# Designing a minibinder against dihydrodipicolinate reductase

The target is dihydrodipicolinate reductase from Paracoccaceae, possibly a single domain of it: MKSAAIAILLLIGASGAASAQEVWNRLKGLDLNNGLVAQRLRFDDGATQSFGEDGSTRYAGDTSRRGHWKVAEDKLCAAWPPTVDWACYRVHRSGDGKRLRFTAEDGSETFATYMSR

The starting design is a 93-residue minibinder: SREELLKKLYEEERPVLEEVFGGDPEVLEELEEFIEKLARATDSNEAFMHLMEFLSKIHARMKEKGVSKARINDVLDRLQDPYYEFIKEARAL

The target site combines strand residues G52, G55, R58, R66 to K70 and A79 with loop residues E53, D54 and P81 to W86. All structures and binding effects here come from prediction, not from experiment.

## Binder helices 3 and 4

Problem: The starting design has no reliably placed binding mode, so its contacts are unknown. How does F48W/N73H/L76Q, spanning helices 3 and 4, compare?

Solution: The candidate ranks worse and is dropped. Its placement is also uncertain, so contacts cannot explain the result.

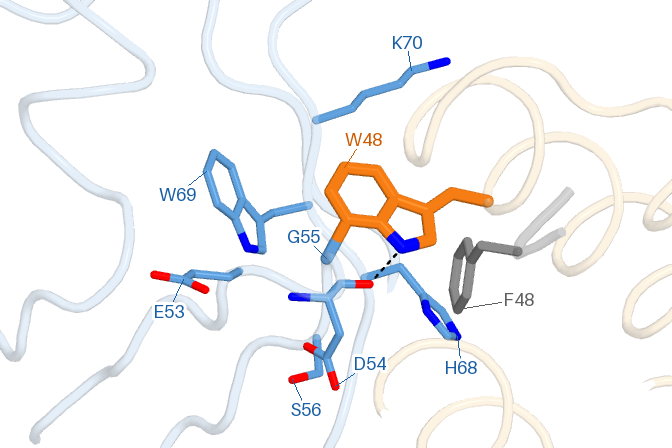
F48W near target D54, H68 and W69, with the old side chain gray, the new one orange and target residues blue. Throughout, dashed lines are the polar contacts of just the one model drawn; the discussion ignores those that don't recur across predictions.

Problem: What does M52L, in helix 3 of the same unplaced design, do?

Solution: It is predicted to boost binding and becomes the current lead. L52 rests against target P81 and V84. Branched leucine is less flexible than methionine and may fit this nonpolar loop better.

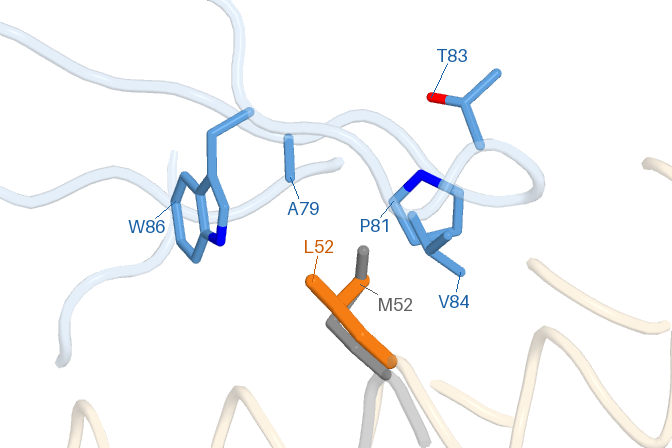
M52L near target P81, V84 and W86.

Problem: Binder S44 grazes target H68, and Q80 hydrogen-bonds to the target R66 backbone. Y84 lies against target S56 and R66 and bonds to the G67 backbone. What follows from S44N/Q80T/Y84W?

Solution: The candidate ranks far better and takes the lead. N44 hydrogen-bonds to the target D54 backbone, T80 meets target P81, and W84 covers target R66, G67, H68 and P81. Elsewhere, binder N45 bonds to target H68 and binder R91 pairs with target E53, while binder D81 loses target R66. The interface seems to resettle, and no single mutation can take the credit.

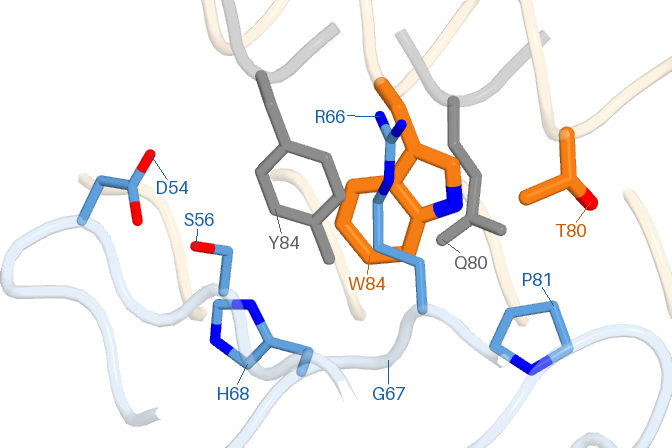
Y84W and Q80T near target R66, G67, H68 and P81.

## Around target V84 and R66

Problem: Binder L52 now sits against target V84 and W86. How does L52R fare?

Solution: It is predicted to weaken binding greatly, and leucine stays. The binder no longer has a dependable placement, probably because a charged group suits this greasy patch poorly.

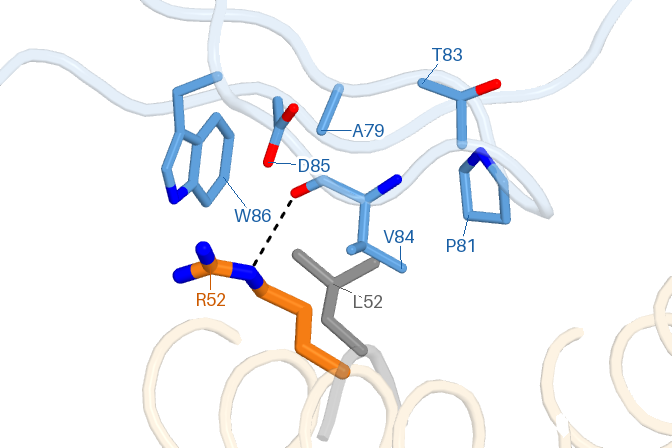
L52R near target V84 and W86.

Problem: Binder K88, in helix 4, makes no lasting target contact. What happens with K88D?

Solution: The charge reversal is predicted to be advantageous and is kept. D88 forms a salt bridge with target R66, which apparently outweighs losing the one between binder R91 and target E53.

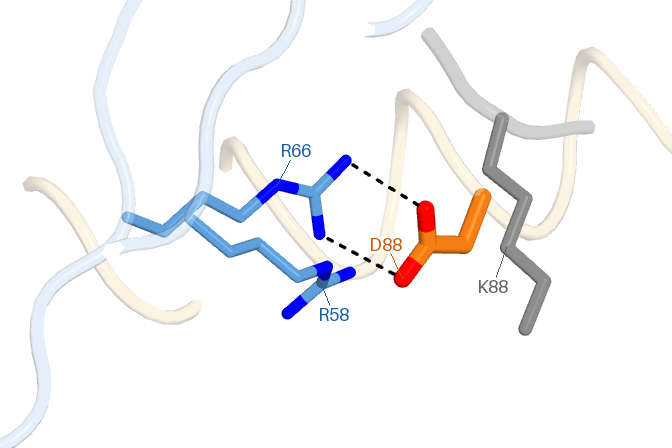
K88D near target R58 and R66.

Problem: Binder M49 touches target W86, L52 touches target V84 and W86, and L76 touches target P82. What does M49R/L52R/L76R do?

Solution: This candidate ranks far worse and is discarded. R49 makes no lasting contact, R52 retains only target V84, and R76 hydrogen-bonds to the target P82 backbone. L52R is damaging alone, so the other arginines cannot be judged separately.

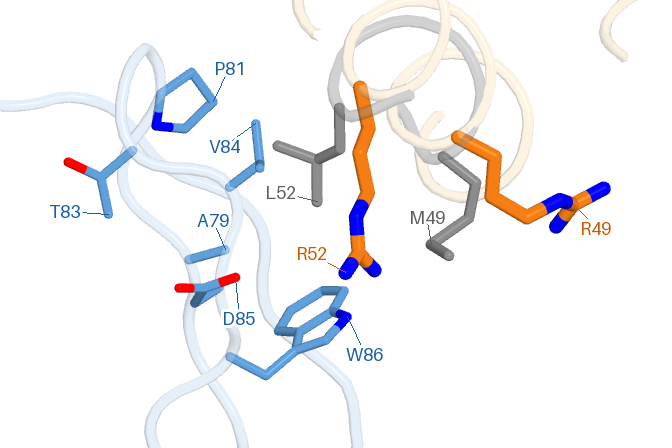
L52R and M49R near target V84 and W86.

Problem: Binder S56, in helix 3, only brushes target V84. What is the effect of S56K?

Solution: It is predicted to strengthen binding and joins the current lead. K56 lies against target V84, suggesting that lysine's long hydrocarbon stem supplies contact that serine cannot.

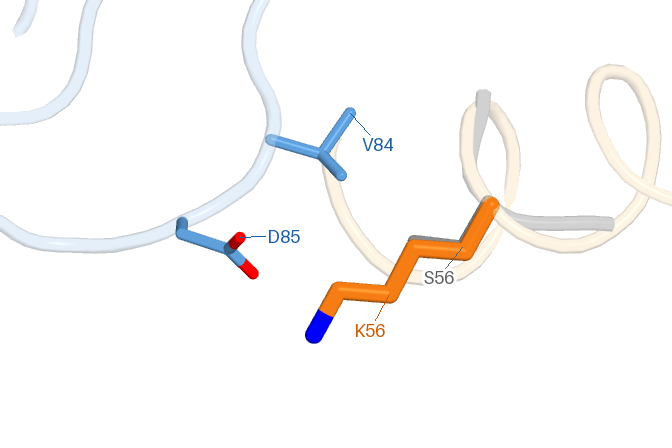
S56K near target V84 and D85.

## The D54 loop and the proline pair

Problem: Binder N45 hydrogen-bonds to target H68. How does N45R compare?

Solution: It is predicted to be tolerated, with little change, and is not adopted here. R45 stretches over target D54 and G55 and bonds to the W69 backbone, perhaps an even trade for the old bond.

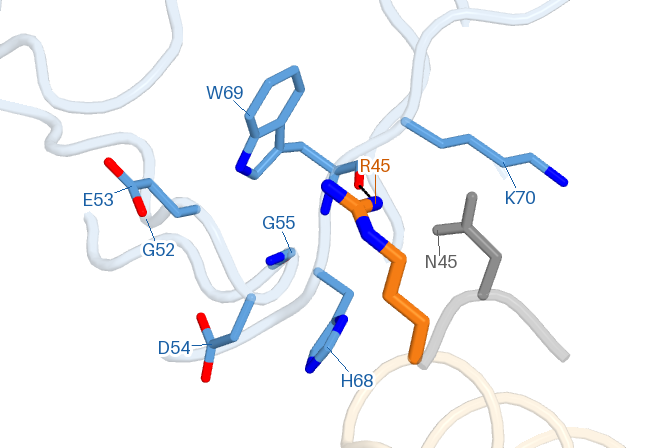
N45R near target D54, G55, H68 and W69.

Problem: Binder L51 skims target P81, L52 contacts target V84 and W86, and D88 pairs with target R66 while lying near the like-charged D54. What comes of L51N/L52Q/D88E?

Solution: Binding is predicted to diminish sharply, so the current lead stands. N51 still skims target P81, and E88 keeps the salt bridge. Q52 touches target V84 and bonds to its backbone but loses W86. Polarity at position 52 is a plausible cause, though it is not isolated.

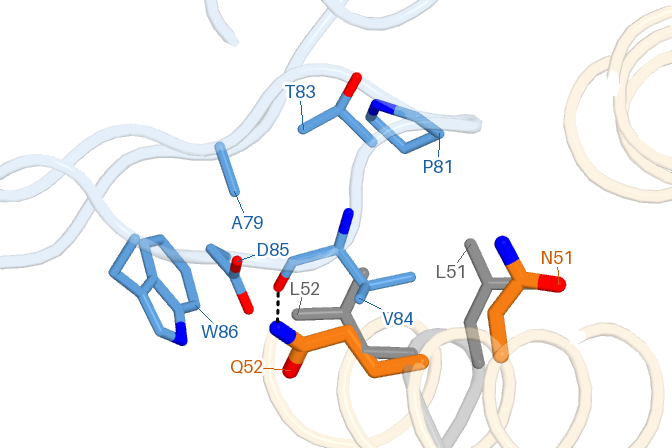
L52Q and L51N near target P81, V84 and W86.

Problem: Binder T80 rests on target P81. What does T80I change?

Solution: The candidate ranks about the same, and threonine stays. I80 reaches target P81 and P82, but binder L55 loses target P81 and V84, so the changes may cancel.

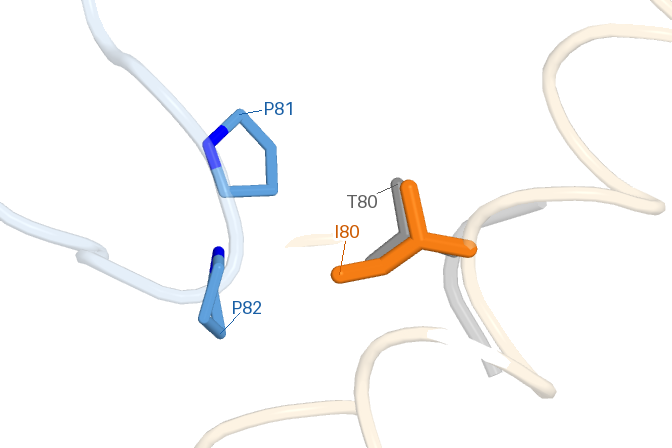
T80I near target P81 and P82.

Problem: Binder N44 and N45 hydrogen-bond to the target D54 backbone and H68, respectively, and L55 contacts target P81 and V84. How does N44Y/N45Q/L55F perform?

Solution: It ranks worse and is set aside. Y44 and Q45 touch the same partners without hydrogen bonds, and F55 only grazes target P81, P82 and V84. Lost bonds, looser packing or both may be responsible.

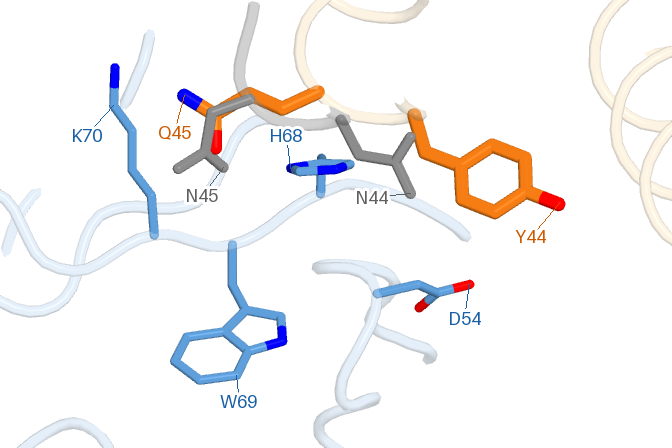
N44Y and N45Q near target D54 and H68.

Problem: Binder L76 leans on target P82. What does L76F bring?

Solution: It is predicted to be very damaging and is rejected. F76 still touches target P82, while binder L55 loses target P81 and binder N73 loses P82. Those losses also occur in tolerated candidates, so they explain little. The ring may simply fit poorly.

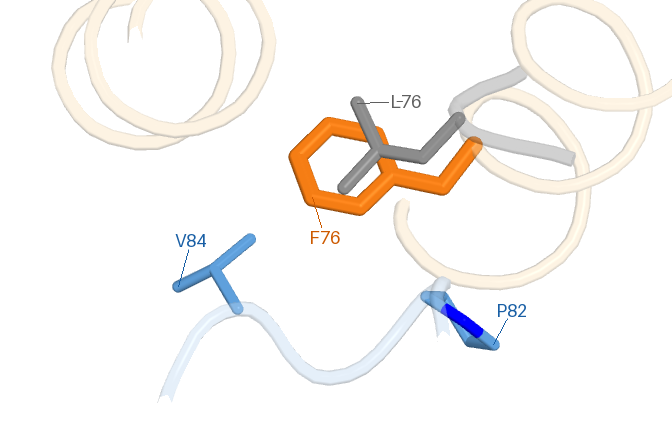
L76F near target P82 and V84.

Problem: Binder F21, in helix 1, has no lasting target contact, N45 bonds to target H68, and N73 touches target P82. What about F21L/N45R/N73Q?

Solution: Predicted binding is essentially unchanged, as is the current lead. L21 makes no regular contact, Q73 just brushes target P82, and R45 again reaches target D54, G55 and W69. Close contact from position 73 appears dispensable.

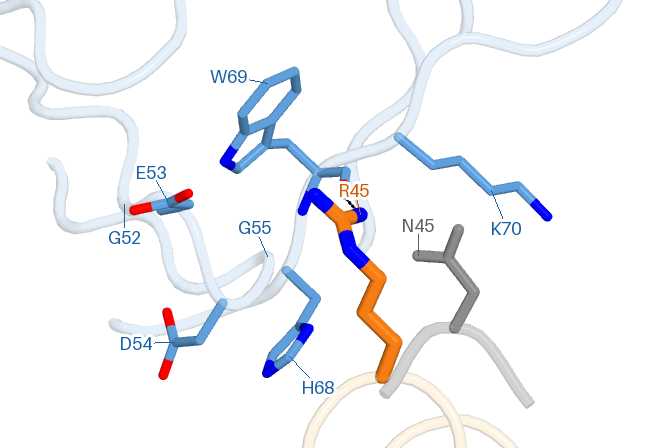
N45R near target D54, G55 and W69.

Problem: Binder N45 bonds to target H68, M49 now lacks a consistent contact, and D77 lies against target P82. How does N45R/M49D/D77Q rank?

Solution: It ranks better, and all three mutations carry forward. R45 repeats its earlier contacts, D49 lightly touches target W86, and Q77 keeps target P82. Since N45R alone is neutral, the gain probably involves the other mutations or the combination, but the contacts do not show how.

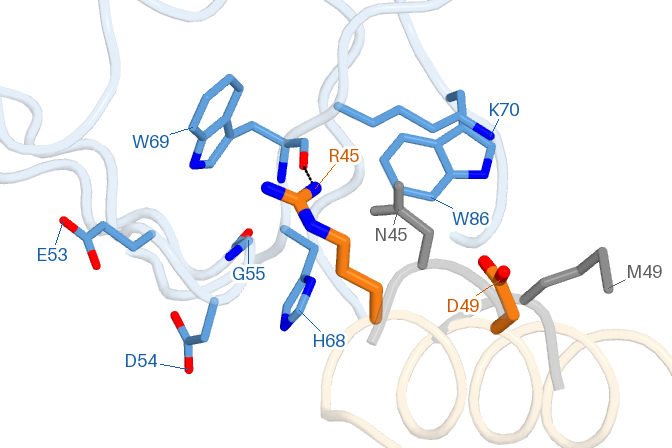
N45R and M49D near target D54, G55, W69 and W86.

## The aromatic contacts and their neighbours

Problem: Binder F48 nestles among target H68, A79, P81 and W86. What does F48Y do?

Solution: It is predicted to weaken binding greatly, and phenylalanine stays. Y48 retains only target H68. The added hydroxyl probably finds neither room nor a partner in this largely nonpolar pocket.

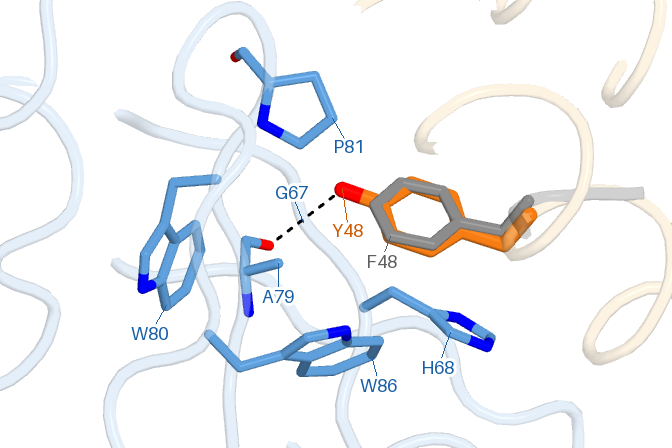
F48Y near target H68, A79, P81 and W86.

Problem: Binder Q77 contacts target P82. What happens with the shorter amide of Q77N?

Solution: The mutation is predicted to be tolerated without a clear gain, so glutamine remains. N77 also reaches target P82, suggesting that either length serves.

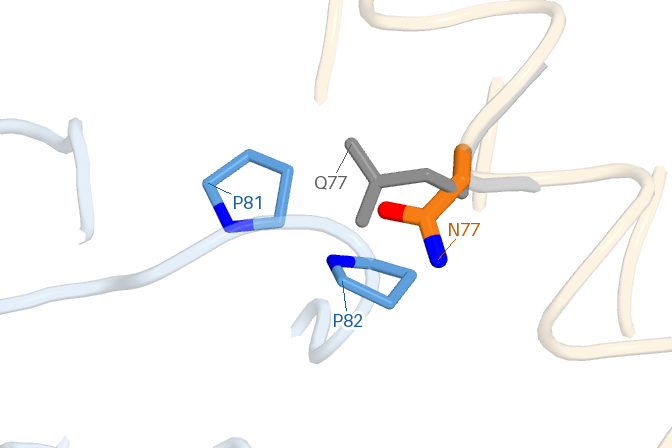
Q77N near target P81 and P82.

Problem: Binder L52 contacts target V84 and W86, K56 contacts target V84, and W84 covers target R66, G67 and H68. How does L52S/K56S/W84Y fare?

Solution: It ranks far worse and is not kept. S52 loses target W86, and S56 only brushes target V84. Y84 touches target R66 and P81 and bonds to H68, but loses G67. All three side chains shrink, so reduced nonpolar coverage is a likely shared cause.

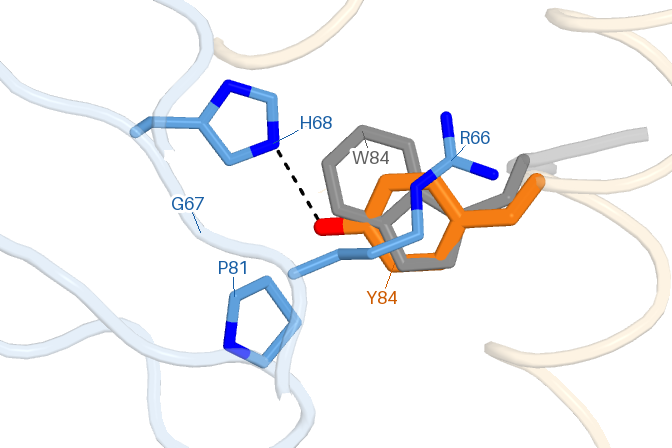
W84Y near target R66, G67, H68 and P81.

## The whole interface

The best design carries S44N/N45R/M49D/M52L/S56K/D77Q/Q80T/Y84W/K88D and ranks far better than the start, with a confidently predicted interface: SREELLKKLYEEERPVLEEVFGGDPEVLEELEEFIEKLARATDNREAFDHLLEFLKKIHARMKEKGVSKARINDVLQRLTDPYWEFIDEARAL

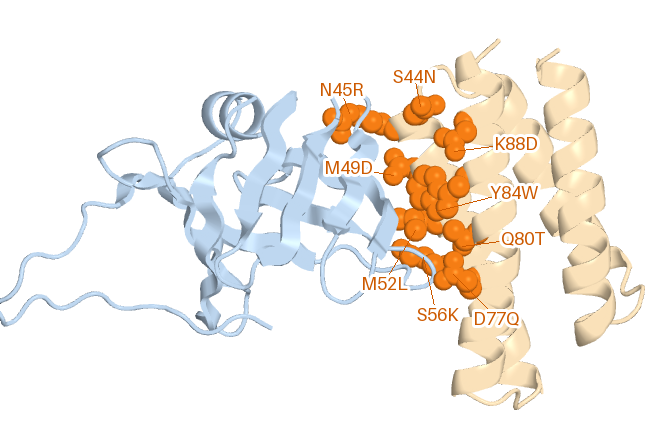
The final complex, with the target pale blue, the binder pale orange and side chains that differ from the start as orange spheres.

The predictions favor a nonpolar centre on binder helix 3: phenylalanine at 48 among target H68, A79, P81 and W86, and leucine at 52 against target V84 and W86. Binder L55 and the long side chain of K56 also cover target V84.

On helix 4, they favor leucine at 76 against target P82, threonine or isoleucine at 80 against target P81, and either amide at 77. Tryptophan at 84 spans target R66 to H68, though it is never tested alone. Aspartate at 88 suits target R66. At the polar edge, binder N44 hydrogen-bonds to target D54, and position 45 accepts asparagine or arginine.

The clearest things to avoid, by these predictions, are tyrosine at 48, arginine at 52 and phenylalanine at 76. Glutamine and serine at 52 also look unfavorable, although both appear only alongside other mutations.